Scientist: The target is the mycobacterial lipoprotein LpqN: MKLGSRSPAEPALAIPQPPGWESSTEMNSDIIRGAIASKDLVADGFAPNAVVTLEDLTGKVATPQAAIDGERASVTAEPESQTPGSLCGHPSLTITYNSPATETAAATAVTTLIVASEEGGKIYAATVSVQTADPSNTTYINDKQAILDGFQFGAPA
The starting design is an 82-residue minibinder: MKSYLEKLAEKGNVSLEKLRKELEEGSEKIEEVPSYKARALREEYKKNPDDSEIQEQLIYLIQAFFQIPADSELGKVLKKAQ

Backbone model:
């Protein structure tokens, strides 16, 4: 599933859509480029989702790695894991963390993939955050892996 | 010109004060989002809580990541707007 761009300079983004996951563009914004959610996998009143962000951090950070560090630092929860990597020739970081319950919201387990690029004098950072209230569900585990493995971060169109 | 939240309150015939309170509670969850701009948006909301564009963007982030409860006042008016 290709995601919309807000300018020709933006990286081309795409994510897989596993069976039973529905897409929405209603919440697309300056930050959000797409979201999918599974009504079939609802647990504790929470539908598992994957949300894709894209941010132009040109002039706010000096390198793609600094962009990744900044996105990671925006999460106040202590990560259970942090795994550096690369995606499509760009540096990446995958973190796992728990988003604690509130009075009105379920606790969720979150996996976020952060990818950053530097091309044409611009620095972009994308995130794919996949979360659920029931992280032991094997269908969710497989769907999450498919989404994260299939995320595309390509050159501008 | 009415703010985004004021327009929602009129359309849903609900208290603006209740919607503001629910938006404030949702905005606190934004600290769980791995995004430079989401954090910056929350800081701008603190300075300009009645800015229409800021309210709308914040609601979209909260709905995308945390799913505004359907039985909340904000959830009810957002479903009517869709």
What is the site like?

Colleague: LpqN offers strands bearing Val51, Thr53, Glu55 and Tyr97, a helix carrying Glu71 and Ser74, and loops around Ile31, Thr76 and Glu103. The starting design has no reliable pose on it. All the structures and binding outcomes we discuss are computed, not measured.

Scientist: Take F65N, in the binder's fourth helix, where we have no contacts to go on. Does it leave predicted binding unchanged?

Colleague: No, predicted binding goes down, so we keep the starting design. The variant has no reliable pose either, so contacts can't explain the loss.

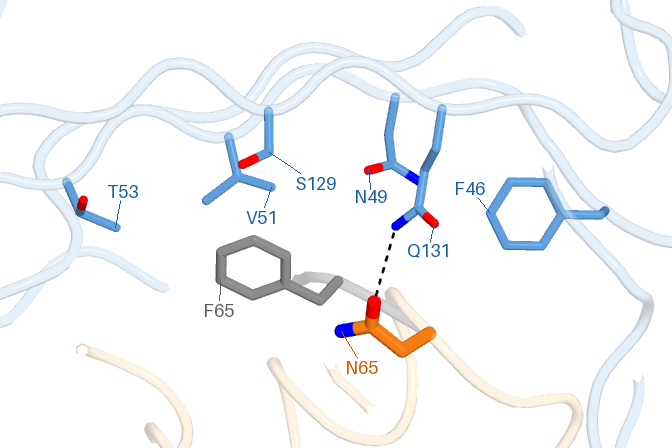
F65N, with the old side chain gray, the new one orange, and target residues including Val51, Thr53 and Gln131 blue. In every panel, a dashed line is a polar contact in that particular model; the text counts only contacts that most of the models share.

Scientist: E31Q/K37H replaces charged residues in the binder's second and third helices, again without known contacts. How would you classify the predicted effect on binding?

Colleague: Greatly increased, and this becomes the working design. A pose emerges: binder Gln31 rests on target Thr76, their backbones hydrogen-bonded, while binder His37 lies against target Ile31 and makes a backbone hydrogen bond with target Glu55. Less charge may make these positions easier to bury, but neither substitution can be credited alone.

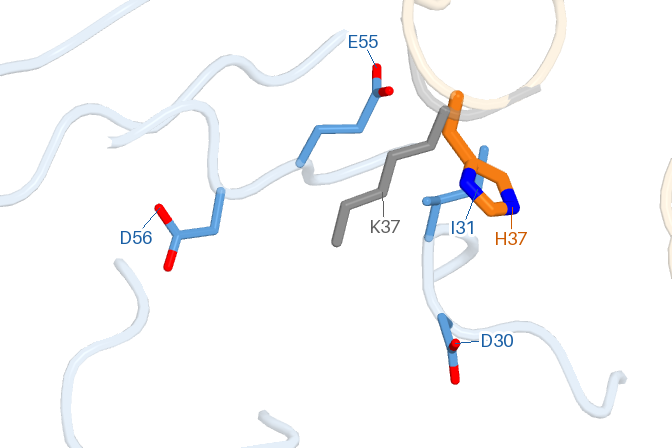
K37H, with target Asp30, Ile31, Glu55 and Asp56.

Scientist: Now E25I/F65I. Binder Glu25 hydrogen-bonds to the target's Glu103 backbone and Thr104, close to Glu103's negative charge. Binder Phe65 covers target Val51 and Thr53, with backbone hydrogen bonds to Asn49 and Gln131. Is the prediction better, worse or a tie?

Colleague: About a tie, so the working design stays. Binder Ile25 packs against target Thr102 and Glu103, while binder Ile65 keeps only the bond to target Gln131. New packing and relief of charge repulsion may offset the lost contacts.

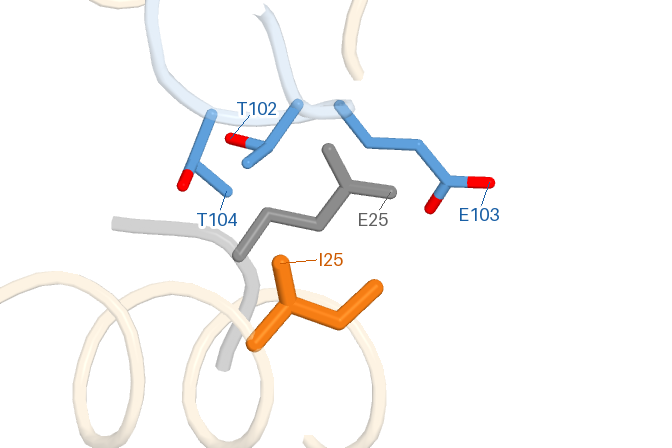
E25I, with target Thr102, Glu103 and Thr104.

Scientist: Q31Y puts a ring on the binder residue that pairs with target Thr76. Is modelled binding unchanged?

Colleague: No, it goes down, and we keep glutamine. Tyrosine retains both the backbone bond and the packing on target Thr76, so the contacts leave the drop unexplained.

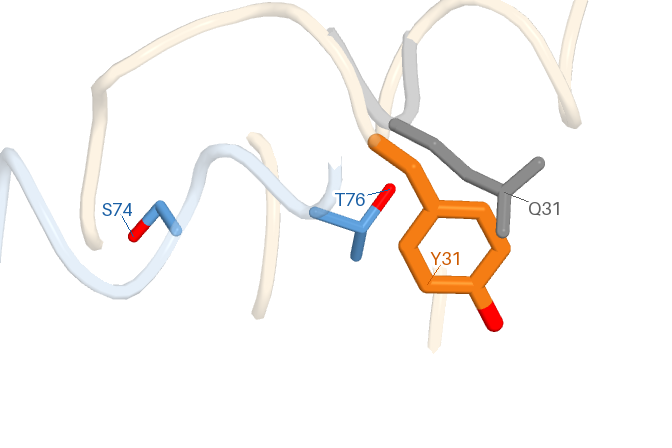
Q31Y, with target Ser74 and Thr76.

Scientist: Consider P34T/Y60L. The binder's loop residue Pro34 sits on target Val75 and Thr112, and its fourth-helix Tyr60 on target Met27, Ser29 and Ile32. Is predicted binding increased, decreased or unchanged?

Colleague: Sharply decreased, so the pair is dropped. No reliable pose remains. Proline may stiffen the loop, and tyrosine may cover surface that leucine can't, but either loss could be responsible.

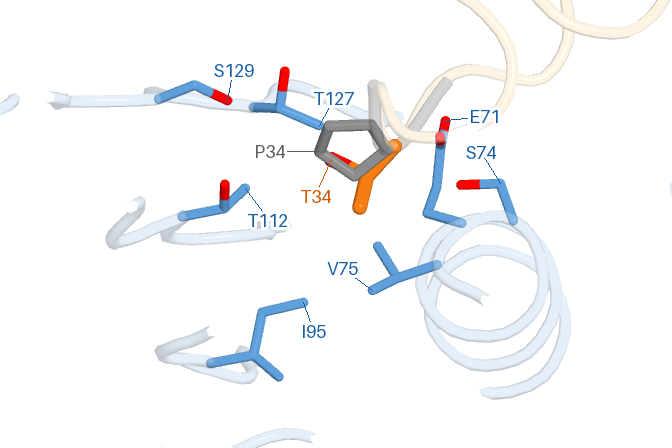
P34T, with target residues including Ser74, Val75 and Thr112.

Scientist: A70L enlarges a residue in the binder's fifth helix that has no lasting target contact. Which label does the prediction earn: better, worse or tie?

Colleague: Roughly a tie, and it isn't adopted. Leucine finds no steady contact either, which probably explains the indifference, although binder Ala64 gains a backbone hydrogen bond with target Asn49.

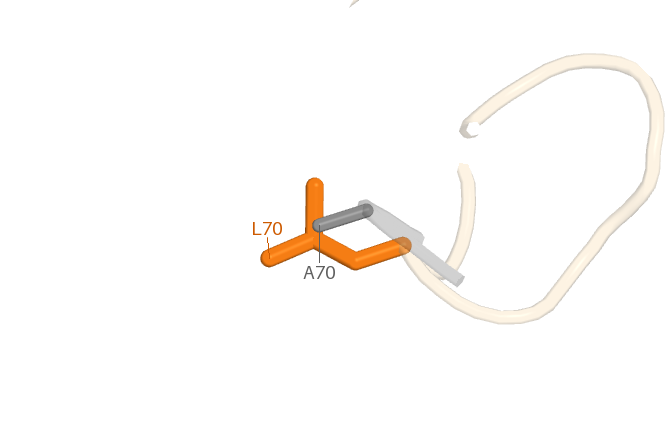
A70L, with no target residue near enough to draw.

Scientist: In the binder's second helix, Lys29 hydrogen-bonds to target Ser99 and the Pro100 backbone, and leans on Thr102. Does K29R leave expected binding where it is?

Colleague: Yes, about unchanged, so lysine stays. Arginine keeps the packing on target Thr102 but loses both hydrogen bonds. The bond between binder Ala64 and target Asn49 appears again and might compensate.

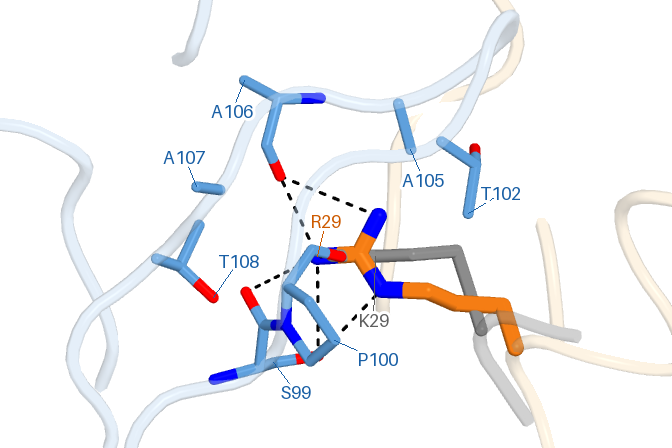
K29R, with target residues including Ser99, Pro100 and Thr102.

Scientist: Next is E32Q/I62V. Binder Glu32, in the second helix, hydrogen-bonds with target Thr76, Ala77 and Tyr97, the latter two through backbone atoms, and lies against Ser99 and Pro100. Binder Ile62, in the fourth, has no steady contact. How do you class the predicted effect?

Colleague: Binding increases, and both enter the working design. Binder Gln32 keeps those contacts and adds packing on target Ala77, and the bond from binder Ala64 to target Asn49 appears. Binder Val62 still makes no steady contact. A neutral amide can both donate and accept hydrogen bonds, which plausibly suits this uncharged patch, though the pair shares the credit.

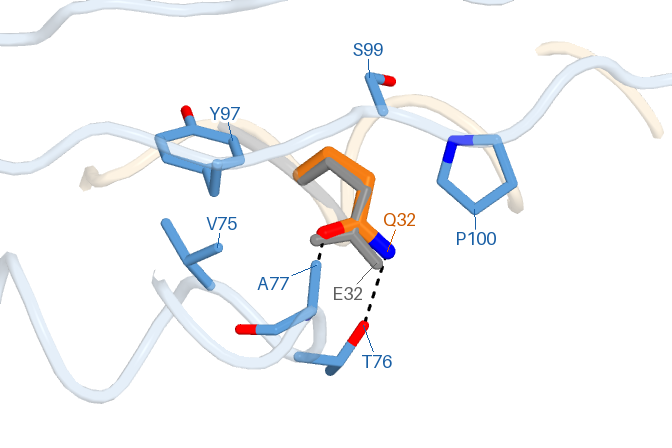
E32Q, with target residues including Thr76, Ala77, Tyr97 and Ser99.

Scientist: V33I lengthens a binder loop residue that only grazes target Ser74 and Val75. Better, worse or tie in the prediction?

Colleague: Better, and it is carried forward. Isoleucine still only brushes them. Elsewhere, binder Tyr36 gains packing on target Glu71, while binder Glu25 loses a hydrogen bond to target Thr102. The benefit may be indirect, through how the loop sits.

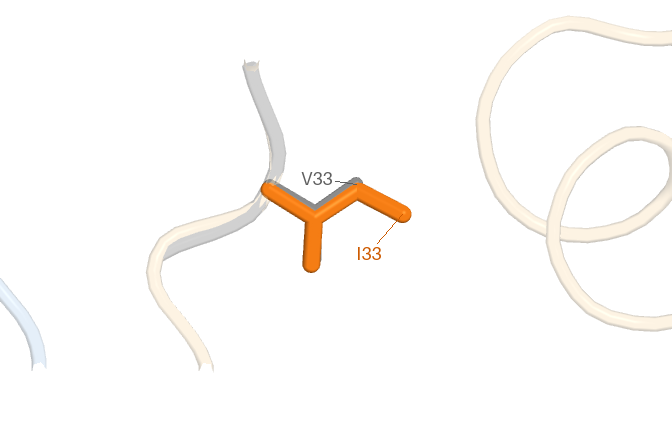
V33I, with no target residue close enough to show.

Scientist: A70L/D71I makes two fifth-helix positions of the binder more hydrophobic. Neither has a steady hold on the target. Does predicted binding stay the same?

Colleague: No, it goes up, and both join the working design. They still lack steady contacts, but binder Glu25 regains its bond to target Thr102 and packs against Thr102 and Thr104. The earlier tie for A70L hints that D71I matters, but that was in a different background.

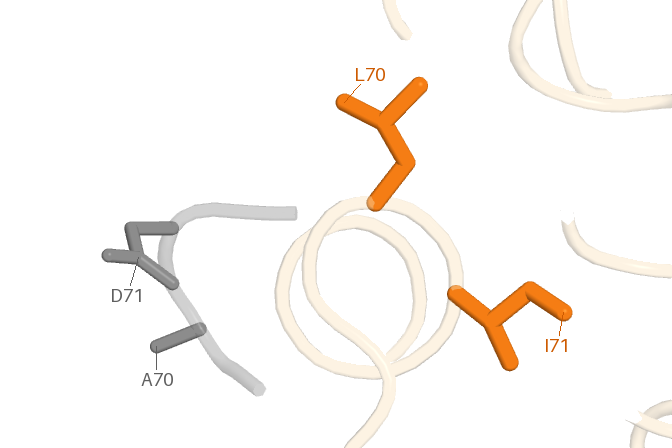
A70L/D71I, with the old binder laid onto the new pose and no target residue within drawing range.

Scientist: What about K29R in this working design? Binder Lys29 now hydrogen-bonds to target Ser99 and the backbones of Pro100 and Ala106, and packs against Thr102 and Ala105. Classify the predicted effect.

Colleague: A large decrease, so lysine stays. Arginine keeps all those contacts, but packing disappears elsewhere: binder Glu25 on target Glu103, binder Gln32 on target Ala77, and binder Phe65 on target Ile32. Perhaps the bulkier group unsettles this particular fit. The earlier tie shows that its effect depends on the rest of the design.

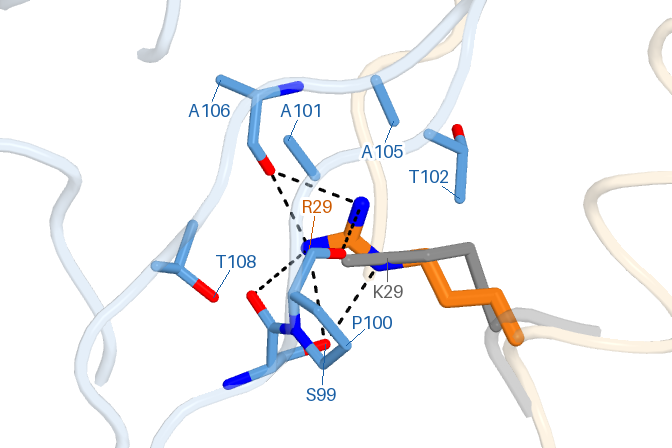
K29R, with target residues including Ser99, Pro100, Ala105 and Ala106.

Scientist: K29R/Q32E changes that same lysine and restores the charge at binder position 32, where glutamine touches target Thr76, Ala77, Tyr97, Ser99 and Pro100. How do you tag the prediction?

Colleague: Much worse, and neither is kept. Binder Arg29 holds only target Ser99 and Thr102. Binder Glu32 keeps its bond with target Tyr97 and gains one to Ser99, but leaves Thr76, Ala77 and Pro100. Since K29R alone is already costly here, we can't assign Q32E's share.

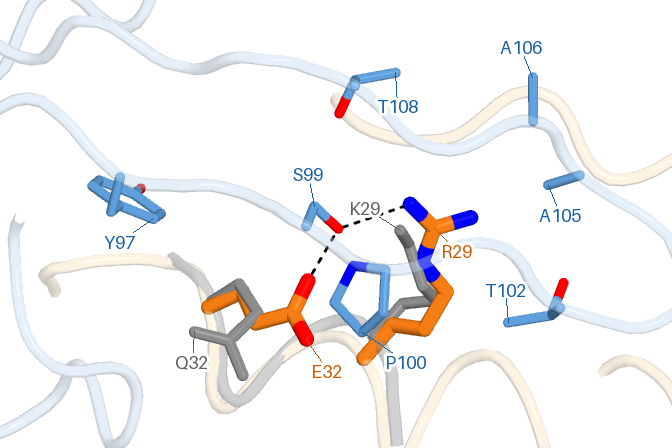
K29R/Q32E, with target residues including Tyr97, Ser99, Pro100 and Thr102.

Scientist: Take E25R/S35Y. Binder Glu25 packs and hydrogen-bonds along target Thr102 to Thr104, despite Glu103's like charge. The binder's loop residue Ser35 hydrogen-bonds to target Glu55, with backbone bonds to Glu71 and Ser74. Is computed binding unchanged?

Colleague: No, it falls steeply, and the working design stands. Binder Arg25 merely skims target Thr104, and binder Lys21 loses its salt bridge to target Glu103. Binder Tyr35 keeps the backbone bonds but trades the hydrogen bond to target Glu55 for packing on Glu55 and Ile31. Lost polar contacts at either position could explain the fall.

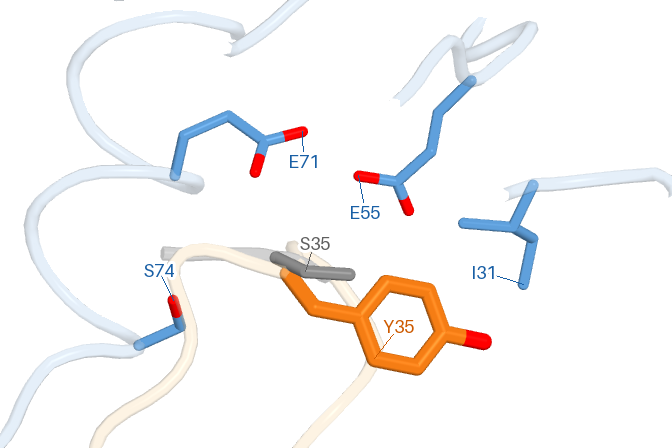
S35Y, with target Ile31, Glu55, Glu71 and Ser74.

Scientist: E25R/I33S pairs that charge reversal with a small polar residue where binder Ile33 brushes target Ser74 and Val75. Increased, decreased or unchanged in the prediction?

Colleague: Greatly decreased, with no reliable pose left, so it is set aside. Both variants with E25R fare badly, suggesting that opposite charge alone doesn't make a partner for target Glu103. Each carries another substitution, though, so arginine's role is uncertain.

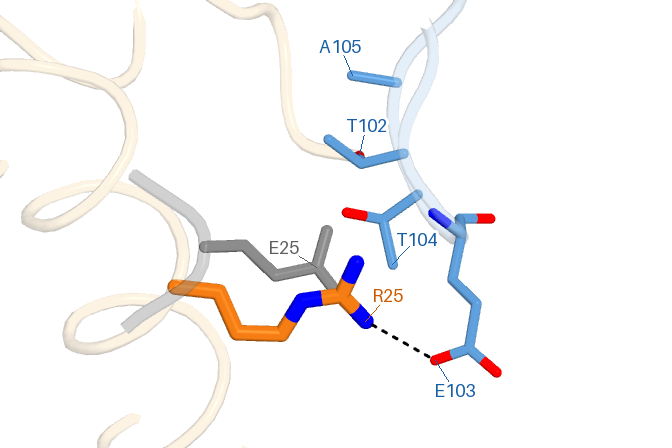
E25R, with target Thr102, Glu103, Thr104 and Ala105.

Scientist: Y36F removes a hydroxyl in the binder's third helix. Tyr36 rests on target Leu57 and makes backbone hydrogen bonds with Glu55 and Glu71. Is it predicted to be better, worse or tied?

Colleague: About tied, so tyrosine stays. Phenylalanine preserves those contacts and also packs on target Val61, Ala67, Gly70 and Glu71. The hydroxyl seems dispensable, and the extra packing brings no clear gain.

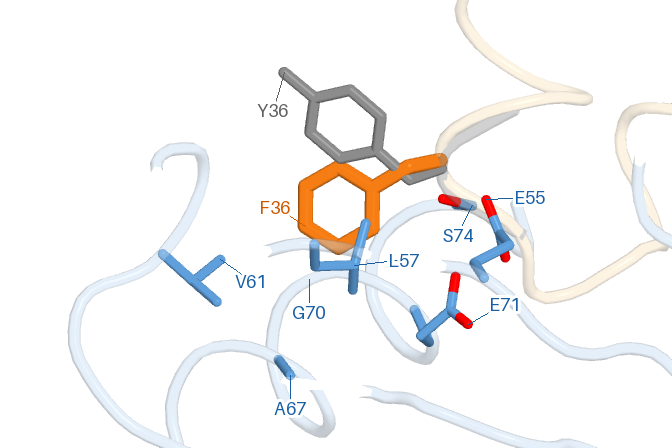
Y36F, with target residues including Glu55, Leu57, Val61 and Glu71.

Scientist: Consider R39A/F65N. Binder Arg39, in the third helix, leans on target Ser74. Binder Phe65 covers target Ile32, Val51 and Thr53 and has its backbone bonds with Asn49 and Gln131. Does predicted binding hold steady?

Colleague: No, it drops a long way, and the pair is rejected. The pose shifts. Binder Ala39 hardly reaches target Ser74, binder Asn65 only grazes target Met27 and Gln131, and binder Gln31 loses its backbone pairing with target Thr76. Asparagine probably suits this largely nonpolar patch poorly, consistent with its earlier loss and the tie involving isoleucine, but R39A may contribute too.

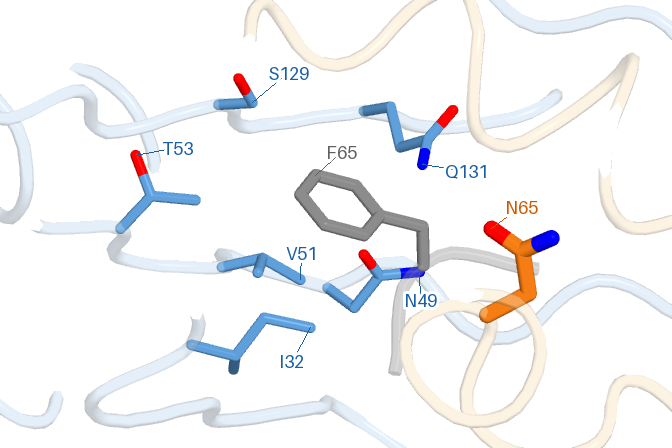
F65N, with target residues including Ile32, Val51, Thr53 and Gln131.

Scientist: Which design is best overall?

Colleague: The one carrying E31Q/E32Q/V33I/K37H/I62V/A70L/D71I, with a confidently modelled interface and far better predicted binding than the start: MKSYLEKLAEKGNVSLEKLRKELEEGSEKIQQIPSYHARALREEYKKNPDDSEIQEQLIYLVQAFFQIPLISELGKVLKKAQ

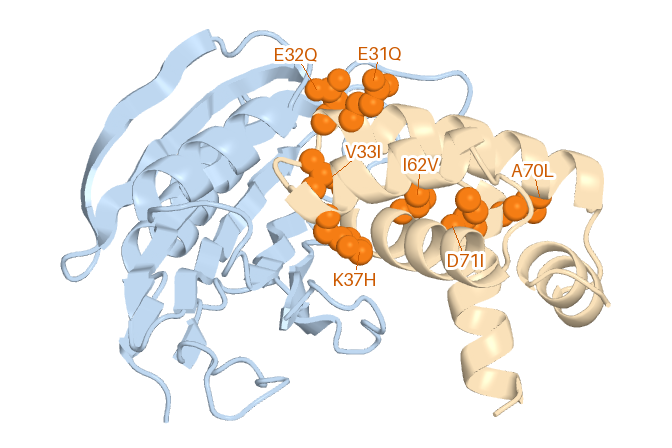
The final complex, with the target pale blue, the binder pale orange, and side chains that differ from the start as orange spheres.

Scientist: What does this target want from a binder?

Colleague: The predictions favor polar side chains along the binder's second helix. Lys21, Glu25 and Lys29 hold the target's stretch from Ser99 to Ala106, while neutral Gln31 and Gln32 engage target Thr76 and its neighbors. Next, the binder has rigid Pro34 on target Val75 and Thr112, small Ser35 bonded to target Glu55, either tyrosine or phenylalanine at 36 on target Leu57, and His37 on target Ile31.

In the binder's fourth helix, they favor large side chains with nonpolar surface: Tyr60 by target Asn28 and Ser29, Leu61 on target Ile31 and Ile32, and Phe65 over target Val51 and Thr53. Binder Ile33 and the Leu70/Ile71 pair also help, apparently indirectly.

They disfavor tyrosine at binder position 31, asparagine at 65 and, in this design, arginine at 29. With less certainty, because the substitutions come in pairs, they also argue against arginine at binder position 25, bulk at 35, and giving up Pro34 or Tyr60.